The target is UPF0235 protein Mvol_0252 from Methanococcus voltae.

Target sequence: MSKSAELTKLLDEVVKEASNGVYVNIDVSTNAKKNEIGKINEWRKRLEIRIKQQPVEGKANKAILKFIKSELNLKTDVEIATGSTNSQKTLFFKDLDKNTILKKLNLLNSID

Starting nanobody, with residues counted sequentially along each chain: EVQLVESGGGLVQAGGSLRLSCVASGITIKNLWMAWYRQPPGNERDWVATILFQNTHYADSVKGRFTVSRDNAKNTLYLQMNSLEPEDTATYYCWDHVNKIWGQGTLVTVSS

Predicted structure:
């Protein structure tokens, strides 16, 4: 399997389309120097999200959701579908499709 | 108009180092799935390195000697090449995997 095919398969494990939205599997790092998208953990098949906030009482969760909404320039709120108390979380993007999320991540061209 | 412009190639003795740059215009390279390829004289283009988010991957022949990176503020992809060998002689190309765009290439010649 080519490197390109391997990375495509990895992305398909991280970003999953559902009937009414898109799930994105993430791994959260707190106490970071800045808010940013990090690496894909190729073993766990999760995209690292780095957040400056400390891992206290949902502050990290609020920071993650605010960061992702802003980073992807979304009009609607992002939800935490699973893992609200866990570094390994799944985000849900209601009423969006996979291609829209990939375009906003700069992973799919938007030119017809 | 989307363009990738490589620079930094030249003549270098075996054991030397060079840093190639690929300046992008008309697109933002943040998170973008990009790669470096090289075409030795009289041969096909060979994959060298890939970057996707902050994940990097390397061909076995360059692993440990070459480092791919990017500077989002300068919208520039880099290839740091250390411990150069005559077999590294090639035209090096920047590749935007998402938009399927090649740069024009920069020639690296490594003398023994």
């Amino acid at each position: 399997m080519s490197k390109s095919a391997e990375l495509t398969k990895l992305l398909d494990e991280v970003v999953k389309e559902a009937s009414n939205g898109v799930y994105v599997n993430i791994d959260v790092s707190t106490n970071a120097k800045k808010n940013e998208i990090g690496k894909i953990n190729e073993w766990r098949k999760r995209l690292e999200i780095r957040i400056k906030q400390q891992p206290v009482e949902g502050k990290a969760n609020k920071a993650i959701l605010k960061f992702i909404k802003s980073e992807l320039n979304l009009k609607t709120d992002v939800e935490i579908a699973t893992g609200s108390t866990n570094s390994q979380k799944t985000l849900f993007f209601k009423d969006l499709d996979k291609n829209t999320i990939l375009k906003k991540l700069n992973l799919l061209n938007s030119i017809d | 108009e989307v363009q990738l412009v490589e620079s930094g190639g030249g003549l270098v003795q075996a054991g030397g180092s060079l840093r190639l740059s690929c300046v992008a215009s008309g697109i933002t390279i943040k998170n973008l799935w990009m790669a470096w390829y090289r075409q030795p004289p009289g041969n096909e283009r060979d994959w060298v390195a890939t970057i996707l988010f902050q994940n990097t991957h390397y061909a076995d022949s360059v692993k440990g000697r070459f480092t791919v990176s990017r500077d989002n503020a300068k919208n520039t992809l880099y290839l740091q090449m250390n411990s150069l060998e005559p077999e590294d002689t090639a035209t090096y190309y920047c590749w935007d995997h998402v938009n399927k765009i090649w740069g024009q290439g920069t020639l690296v010649t490594v003398s023994s």

Every structure and every effect on binding described here was computed from models, and none has been tested at the bench.

The first variant carried two edits in CDR2 of the nanobody, L52V and N55S. In the starting design, the binder's Leu52 lay against Leu7, Leu11 and Leu107 of the target. Its Asn55 packed against Lys39 and Ile40 and hydrogen-bonded to the backbone of Ile40 and to Glu42. It seems that L52V and N55S, when placed together in the starting design, are strongly unfavorable to predicted binding. The model no longer gave a trustworthy placement of the binder, so the new contacts cannot be read. Both new side chains are smaller than the old ones, and lost contact is a likely reason. The starting design remained the current lead.

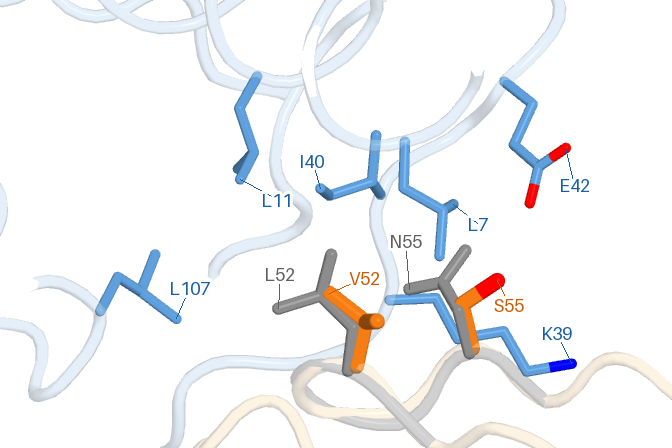
Close-up of L52V and N55S, with old side chains gray, new ones orange and target residues, among them Leu7, Ile40 and Glu42, blue; the variant is laid onto the earlier design's pose. The close-ups each come from a single predicted structure, whose polar contacts are dashed; a bond that most other predictions lack is treated as absent in the text.

The second variant combined W33Y in CDR1, T50Y in CDR2 and V98W in CDR3. Trp33 of the binder rested on a helix of the target, touching Ser4, Leu7, Thr8 and Leu11. Thr50 made only marginal contact with Leu7, while Val98 packed against the loop residues Leu107, Leu108 and Asn109. The binder with W33Y, T50Y and V98W should, by prediction, bind the target far less avidly than the current lead. Again no reliable pose emerged. Crowding may be the reason, since T50Y and V98W each put a much bulkier side chain where a small one had been. The lead was unchanged.

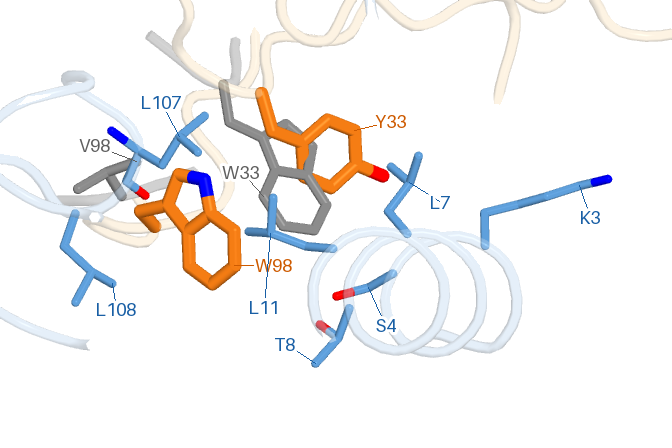
Close-up of V98W and W33Y, with target residues including Ser4, Leu7, Leu107 and Leu108.

The third variant paired N55F with H57D, both in CDR2. Asn55 still had its packing on Lys39 and Ile40 and its hydrogen bonds to the Ile40 backbone and Glu42. His57 packed on Lys3 and Leu7 and also hydrogen-bonded to Glu42. All told, the N55F and H57D variant is predicted to bind the target much more weakly. The binder could not be placed with confidence, so neither new side chain has a contact to report. One plausible reason is charge: both old residues bonded to Glu42, and H57D brings a second negative charge toward it. The starting design stayed in the lead.

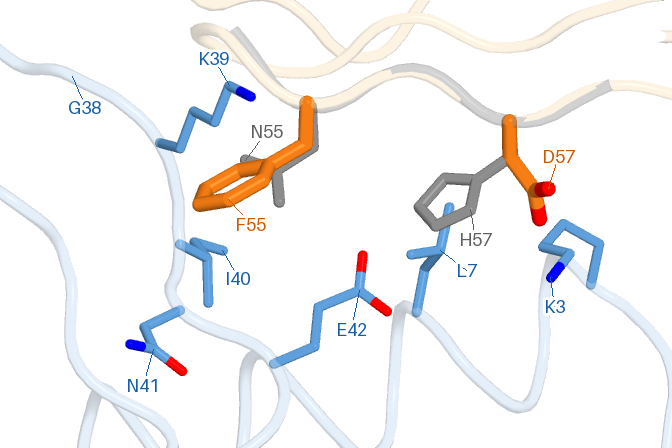
Close-up of N55F and H57D, with target residues including Lys3, Leu7, Ile40 and Glu42; the variant is laid onto the earlier design's pose.

The fourth variant changed two neighbors in CDR1, L32R and W33L. Leu32 packed only on Asn106, in a loop of the target. Trp33 covered Ser4, Leu7, Thr8 and Leu11. Carrying L32R and W33L, the binder is, in relation to the current lead, greatly improved in predicted binding. Arg32 hydrogen-bonded to the backbone of Asn106 and to Asn109, whereas Leu33 kept only the packing on Ser4. Nearby, Asn31 gained a hydrogen bond to the backbone of Leu105, and Thr50 gained packing on Lys3; His97 lost its hydrogen bond to Ser4, and Val98 its packing on Leu107. The gain probably owes something to Arg32, whose polar side chain suits this polar loop, though the pair was not separated. Both edits were carried forward.

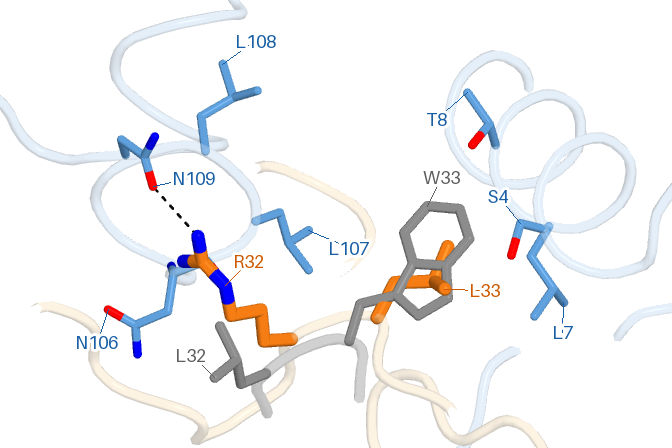
Close-up of W33L and L32R, with target residues including Ser4, Leu7, Asn106 and Asn109.

The fifth variant held Q54T and H57D in CDR2 and H97S in CDR3. Gln54 was richly bonded: it hydrogen-bonded to Glu36, Arg50 and the backbone of Ile37, and packed on Gly38 and Lys39, all on the target's strands. His57 touched Lys3, Leu7 and Glu42, and His97 packed on Ser4. The Q54T, H57D and H97S substitutions together are predicted to reduce affinity for the target. Thr54 kept a single hydrogen bond, to the backbone of Lys39. Asp57 came close to Glu6, and Ser97 had no lasting contact. The shorter Thr54, with fewer bonds than Gln54, probably contributed, but the three edits cannot be told apart. None was kept.

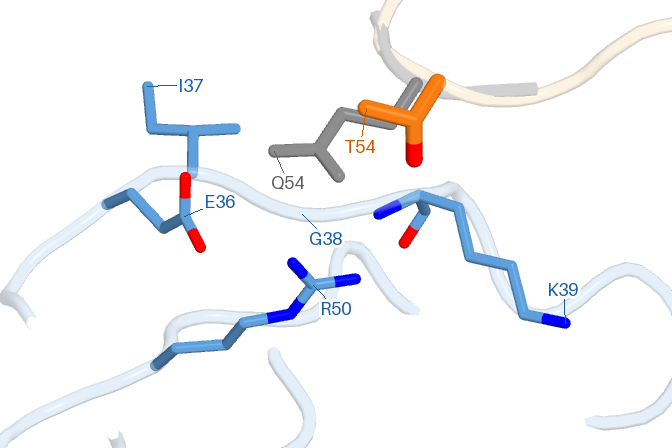
Close-up of Q54T, with target residues Glu36, Ile37, Gly38, Lys39 and Arg50.

The sixth variant joined L52A to Q54L, again in CDR2. Leu52 packed on Leu7 and Leu11, and Gln54 had its hydrogen bonds to Glu36, Arg50 and the Ile37 backbone along with its packing on Gly38 and Lys39. It seems that L52A and Q54L, when placed in the current lead, are strongly unfavorable to predicted binding. No dependable pose was found. A likely reason is that Leu54, being nonpolar, cannot replace the hydrogen bonds of Gln54. The lead stood.

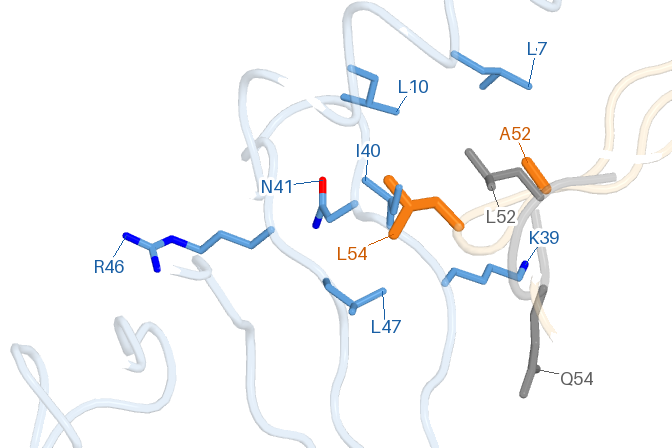
Close-up of Q54L and L52A, with target residues including Leu7, Lys39, Ile40 and Leu47; the variant is laid onto the earlier design's pose.

The seventh variant brought N31Y in CDR1 and H57L in CDR2. Asn31 made one hydrogen bond, to the backbone of Leu105. His57 packed on Lys3 and Leu7 and hydrogen-bonded to Glu42. The binder with N31Y and H57L should, by prediction, bind the target more avidly than the current lead. Tyr31 packed on Ile37, Glu71 and Leu105 and hydrogen-bonded to Glu71. Leu57 kept Leu7 but gave up Lys3 and Glu42, and Asn55 also lost its bond to Glu42. The large aromatic ring of Tyr31 probably helped by covering more of the target, although H57L came with it. Both edits joined the lead.

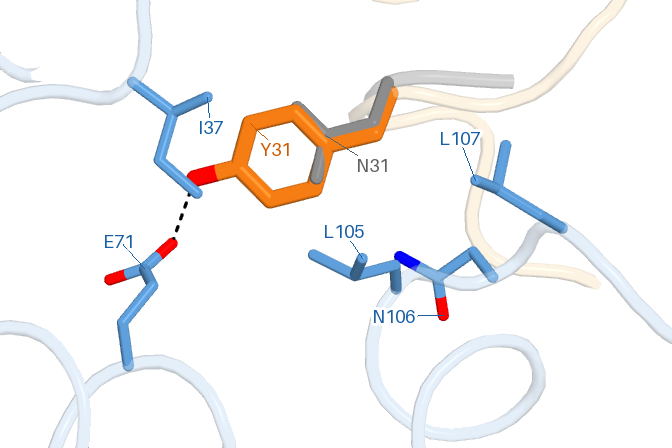
Close-up of N31Y, with target residues including Ile37, Glu71 and Leu105.

The eighth variant placed R32Y in CDR1 and I101T in CDR3. Arg32 now both packed on Asn106 and hydrogen-bonded to its backbone. Ile101 had no steady contact with the target. All told, the R32Y and I101T variant is predicted to bind the target much more weakly. Tyr32 still packed on Asn106 but lost the hydrogen bond, and Thr101 remained without contact. Thr28 lost its packing on Asn106, and Lys30 its backbone hydrogen bond to the same residue. Losing the positive, polar side chain at 32 is a likely part of the cause. The lead kept Arg32 and Ile101.

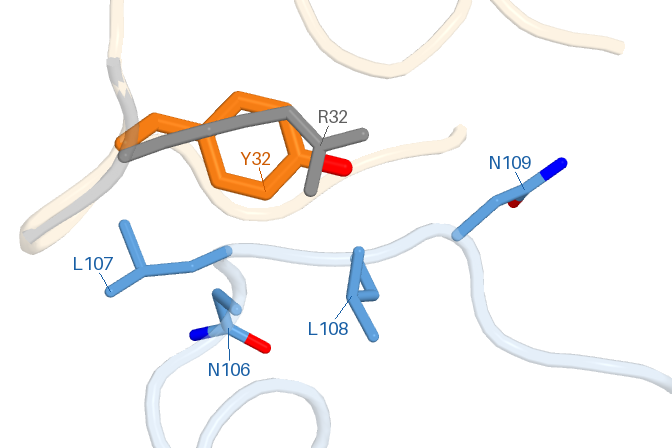
Close-up of R32Y, with target residues Asn106, Leu107, Leu108 and Asn109.

The ninth variant made two edits in CDR2, L52F and L57T, and one in CDR3, N99S. Leu52 packed on Leu7 and Leu107, Leu57 packed on Leu7, and Asn99 only grazed Asn109. Carrying L52F, L57T and N99S, the binder is, in relation to the current lead, severely impaired in predicted binding. It settled in a different pose. Phe52 lay among Lys16, Glu17, Ala18 and Tyr23, Thr57 packed on and hydrogen-bonded to Arg46, and Ser99 had no steady contact. The larger Phe52 may not have fitted the old site, but the contacts do not show which edit caused the shift. The lead was retained.

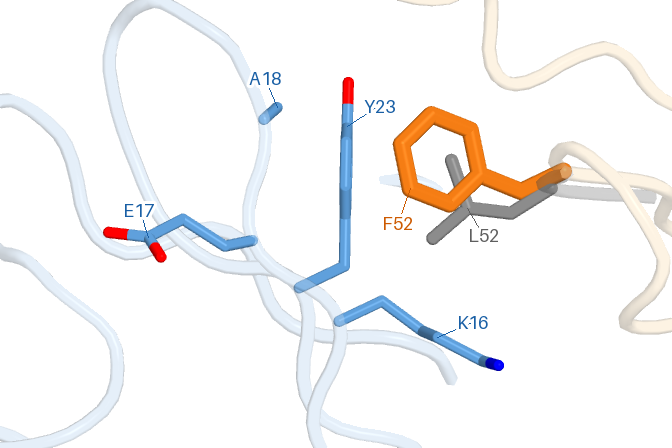
Close-up of L52F, with target residues Lys16, Glu17, Ala18 and Tyr23 and the old binder laid onto the new pose.

The tenth variant spread its edits over three loops: K30N in CDR1, Q54M in CDR2 and N99Y in CDR3. Lys30 formed a salt bridge with Glu71 and a backbone hydrogen bond to Asn106. Gln54 kept its bonds to Glu36, Arg50 and the Ile37 backbone, and Asn99 was at the margin near Asn109. The K30N, Q54M and N99Y substitutions are jointly predicted to reduce affinity for the target. Asn30 retained only the backbone bond. Met54 packed on Gly38, Lys39 and Arg50 without any hydrogen bond, while Tyr99 gained packing on Asn109. The lost polar and charged contacts probably outweighed that gain. No edit was adopted.

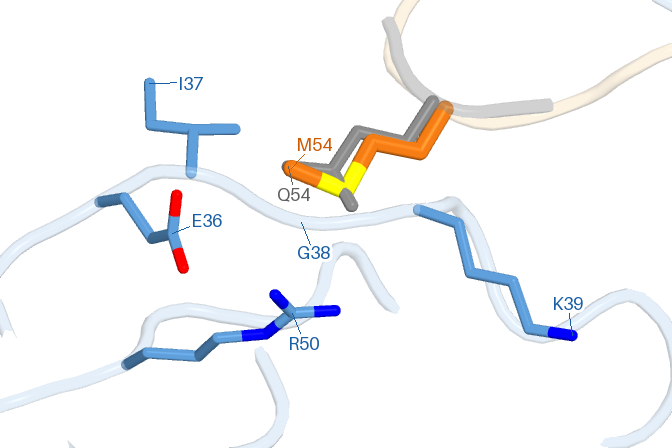
Close-up of Q54M, with target residues Glu36, Ile37, Gly38, Lys39 and Arg50.

The eleventh variant contained Y31R in CDR1 and F53I in CDR2. Tyr31 packed on Ile37, Glu71 and Leu105 and hydrogen-bonded to Glu71. Phe53 sat in the greasiest part of the interface, against Leu11, Ile37, Ile40, Leu47, Leu105 and Leu107. It seems that Y31R and F53I, when placed in the current lead, are unfavorable to predicted binding. Arg31 was well connected, with a salt bridge to Glu71, a hydrogen bond to the Leu105 backbone, and packing on Ile37 and Leu105. Ile53, however, touched only Ile40 and Leu107. The smaller side chain at 53 is therefore the likelier weakness, though this is not isolated. The lead did not change.

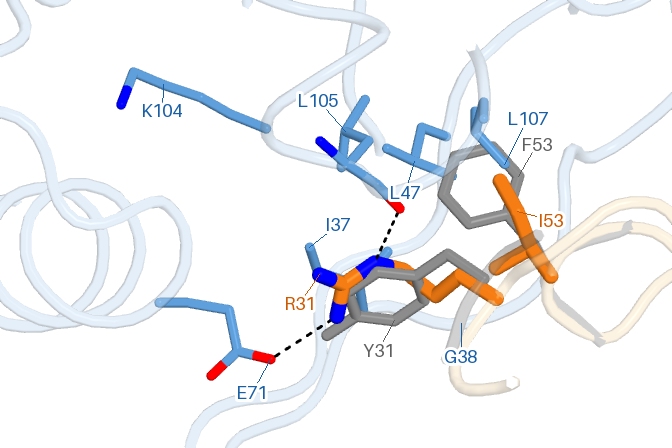
Close-up of F53I and Y31R, with target residues including Ile37, Leu47, Glu71 and Leu105.

The twelfth variant combined T28H and K30I in CDR1 with N99H in CDR3. Thr28 packed on Asn106, Lys30 held its salt bridge with Glu71 and its backbone bond to Asn106, and Asn99 had slight contact with Asn109. The binder with T28H, K30I and N99H should, by prediction, bind the target less avidly than the current lead. His28 and Ile30 each made a backbone hydrogen bond to Asn106, and His99 both packed on and hydrogen-bonded to Asn109. Ile30 could not form the salt bridge, since it has no charge, and that loss is a reasonable explanation. The lead went on unaltered.

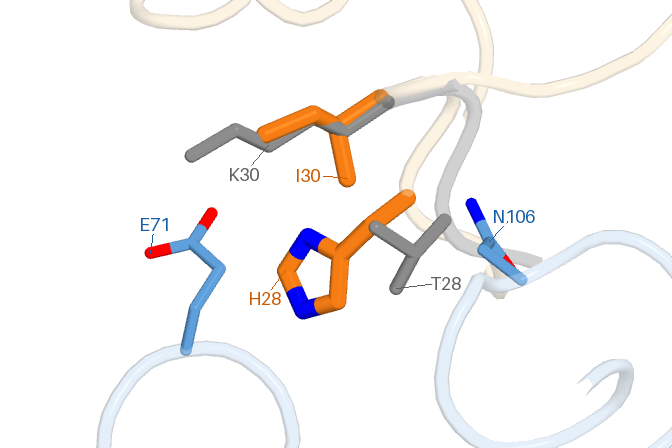
Close-up of K30I and T28H, with target residues Glu71 and Asn106.

The thirteenth variant tested R32L in CDR1 alongside L57A in CDR2. Arg32 packed on Asn106 and hydrogen-bonded to its backbone, and Leu57 packed on Leu7. All told, the R32L and L57A variant is predicted to bind the target more weakly. Leu32 still packed on Asn106, but without a hydrogen bond. Ala57 touched Lys3 instead of Leu7. The loss of polar bonding at 32 probably mattered, with the smaller residue at 57 a possible second factor. Arg32 and Leu57 stayed.

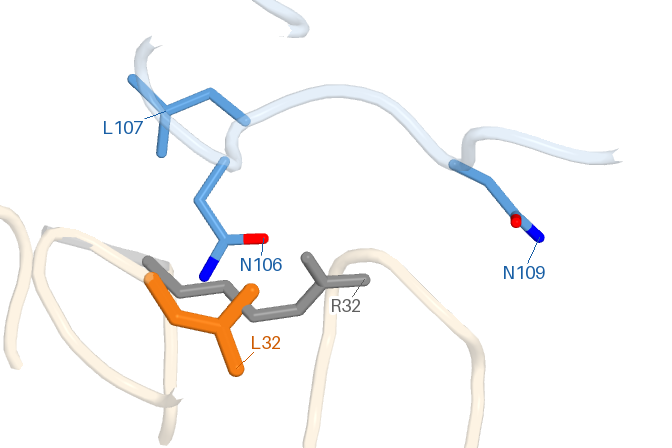
Close-up of R32L, with target residues Asn106, Leu107 and Asn109.

The fourteenth variant brought L33W in CDR1, T56K in CDR2 and V98A in CDR3. Leu33 had only marginal contact with Ser4, Thr8 and Leu107. Thr56 had no steady contact, and Val98 packed on Leu107 and Leu108. Carrying L33W, T56K and V98A, the binder is, in relation to the current lead, improved in predicted binding. Trp33 packed on Ser4, Leu7 and Thr8. Lys56 still lacked a steady contact, and Ala98 made only light contact with Leu107, Leu108 and Asn109. The broad aromatic side chain of Trp33 is the most visible gain, but the three edits were never separated. All three were carried forward.

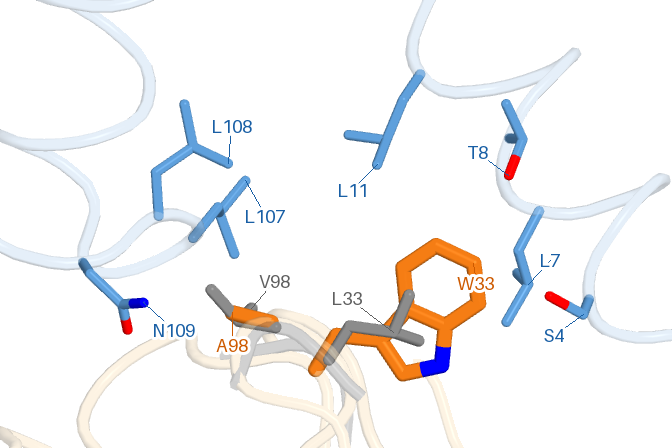
Close-up of L33W and V98A, with target residues including Ser4, Leu7, Thr8 and Leu107.

The fifteenth variant put three edits into CDR1: I29L, K30G and R32L. Ile29 had no steady contact. Lys30 supplied the salt bridge with Glu71 and a backbone bond to Asn106, and Arg32 packed on Asn106 and bonded to its backbone. The I29L, K30G and R32L substitutions together are predicted to reduce affinity for the target greatly. The model gave no pose firm enough to interpret. Removing two positive charges from one loop is a probable cause. The lead was kept as it was.

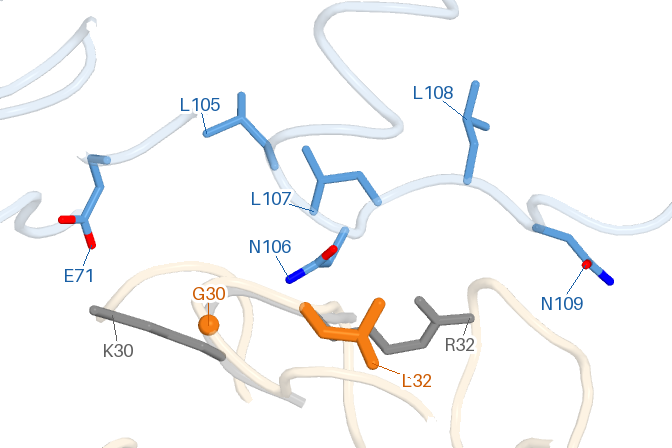
Close-up of R32L and K30G, with target residues including Glu71, Leu105, Asn106 and Asn109.

The sixteenth variant consisted of T28R in CDR1, N55R in CDR2 and N99L in CDR3. Thr28 packed on Asn106. Asn55 packed on Lys39 and Ile40 and hydrogen-bonded to the Ile40 backbone, and Asn99 in this lead hydrogen-bonded to Asn109. It seems that T28R, N55R and N99L, when placed in the current lead, are strongly unfavorable to predicted binding. The binder's position became uncertain, leaving no contacts to compare. N55R would set a positive charge near Lys39, which may have contributed. None of the three was retained.

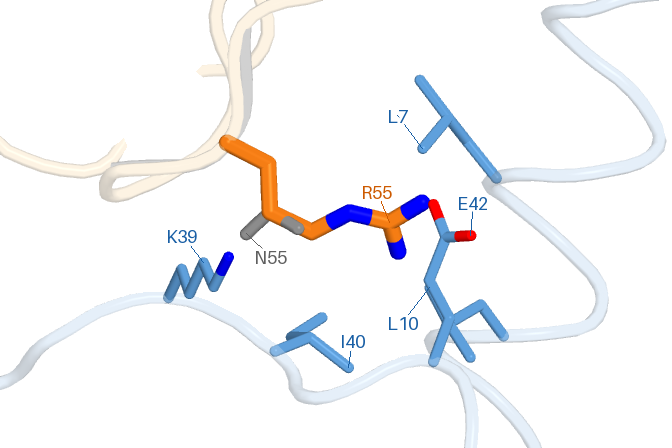
Close-up of N55R, with target residues including Leu7, Lys39, Ile40 and Glu42; the variant is laid onto the earlier design's pose.

The seventeenth variant carried R32G in CDR1 with F53Q and L57G in CDR2. Arg32 held Asn106 by packing and a hydrogen bond to its backbone. Phe53 packed on Ile37, Ile40, Leu47, Leu105 and Leu107, and Leu57 on Leu7. The binder with R32G, F53Q and L57G should, by prediction, bind the target far less avidly than the current lead. No credible pose remained. Polar Gln53 is poorly suited to such nonpolar surroundings, a likely reason among three simultaneous losses. The lead survived intact.

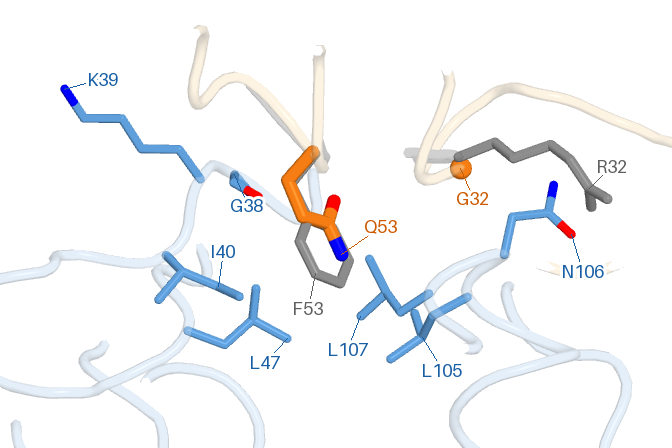
Close-up of F53Q and R32G, with target residues including Ile40, Leu47, Leu105 and Asn106.

The eighteenth variant set N31 and A57 in place of the lead's residues, as Y31N in CDR1 and L57A in CDR2. Tyr31 packed on Ile37, Glu71 and Leu105 and hydrogen-bonded to Glu71, while Leu57 packed on Leu7. All told, the Y31N and L57A variant is predicted to bind the target much more weakly. Asn31 had only faint contact with Ile37, Glu71, Leu105 and Leu107, and Ala57 had none that lasted. Both replacements are smaller, and the lost contact probably explains the result, without showing which edit cost more. Neither was kept.

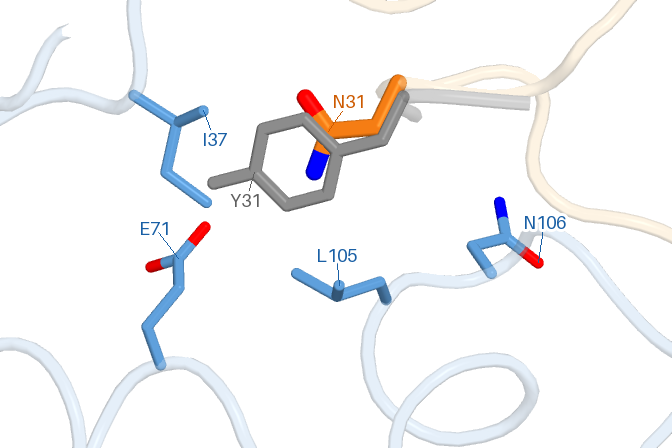
Close-up of Y31N, with target residues Ile37, Glu71, Leu105 and Asn106.

The fourteenth variant was thus the best design overall, and its predicted binding is far stronger than that of the starting nanobody. It differs from the start by N31Y, L32R, T56K, H57L and V98A; Trp33 was replaced and later restored.

Final nanobody sequence: EVQLVESGGGLVQAGGSLRLSCVASGITIKYRWMAWYRQPPGNERDWVATILFQNKLYADSVKGRFTVSRDNAKNTLYLQMNSLEPEDTATYYCWDHANKIWGQGTLVTVSS

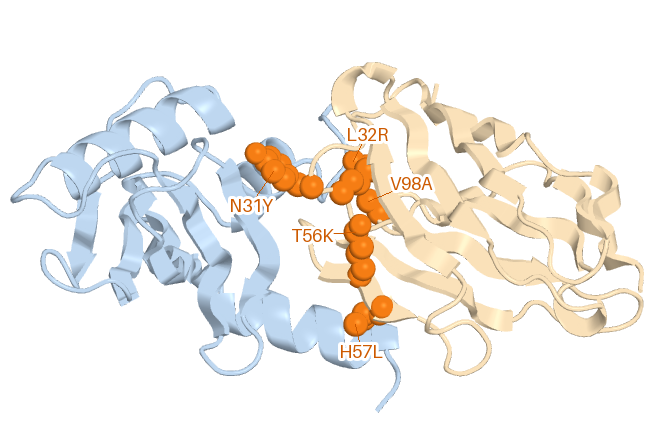
The whole final complex, with the target pale blue, the binder pale orange and the side chains that differ from the start shown as orange spheres.

The predictions favor a binder that meets this target with a nonpolar center and a polar, partly positive rim. At the center, position 53 needs a large aromatic side chain: Phe53 fills the space among Ile37, Ile40, Leu47, Leu105 and Leu107, and variants with Ile or Gln fared worse. Leu52 suits Leu7 and Leu107, and variants with Val, Ala or Phe there all lost ground. Leu at 57 also suits Leu7, while Asp, Thr, Ala and Gly appeared only in weaker variants. Trp33 covers the helix at Ser4, Leu7 and Thr8, though Leu33 was tolerated beside Arg32.

Around this center, the chemistry should be polar. Lys30 pairs with Glu71, and Arg32 holds Asn106; every replacement tried at either position in the lead came with weaker predicted binding. Tyr31 adds both packing and a hydrogen bond to Glu71. Gln54 is best kept for Glu36, Arg50 and the Ile37 backbone, and Asn55 for Lys39 and Ile40. In CDR3, a small residue at 98 and Asn at 99 are favored, while the value of Lys56 is unresolved, since it touches nothing steadily.

What to avoid, on these predictions, is shrinking the nonpolar center, trading Gln54 or Asn55 for nonpolar side chains, stripping positive charge from CDR1, and placing negative charge at 57, near Glu6 and Glu42. Because edits always came in groups, each of these lessons is a leaning of the models rather than an isolated effect.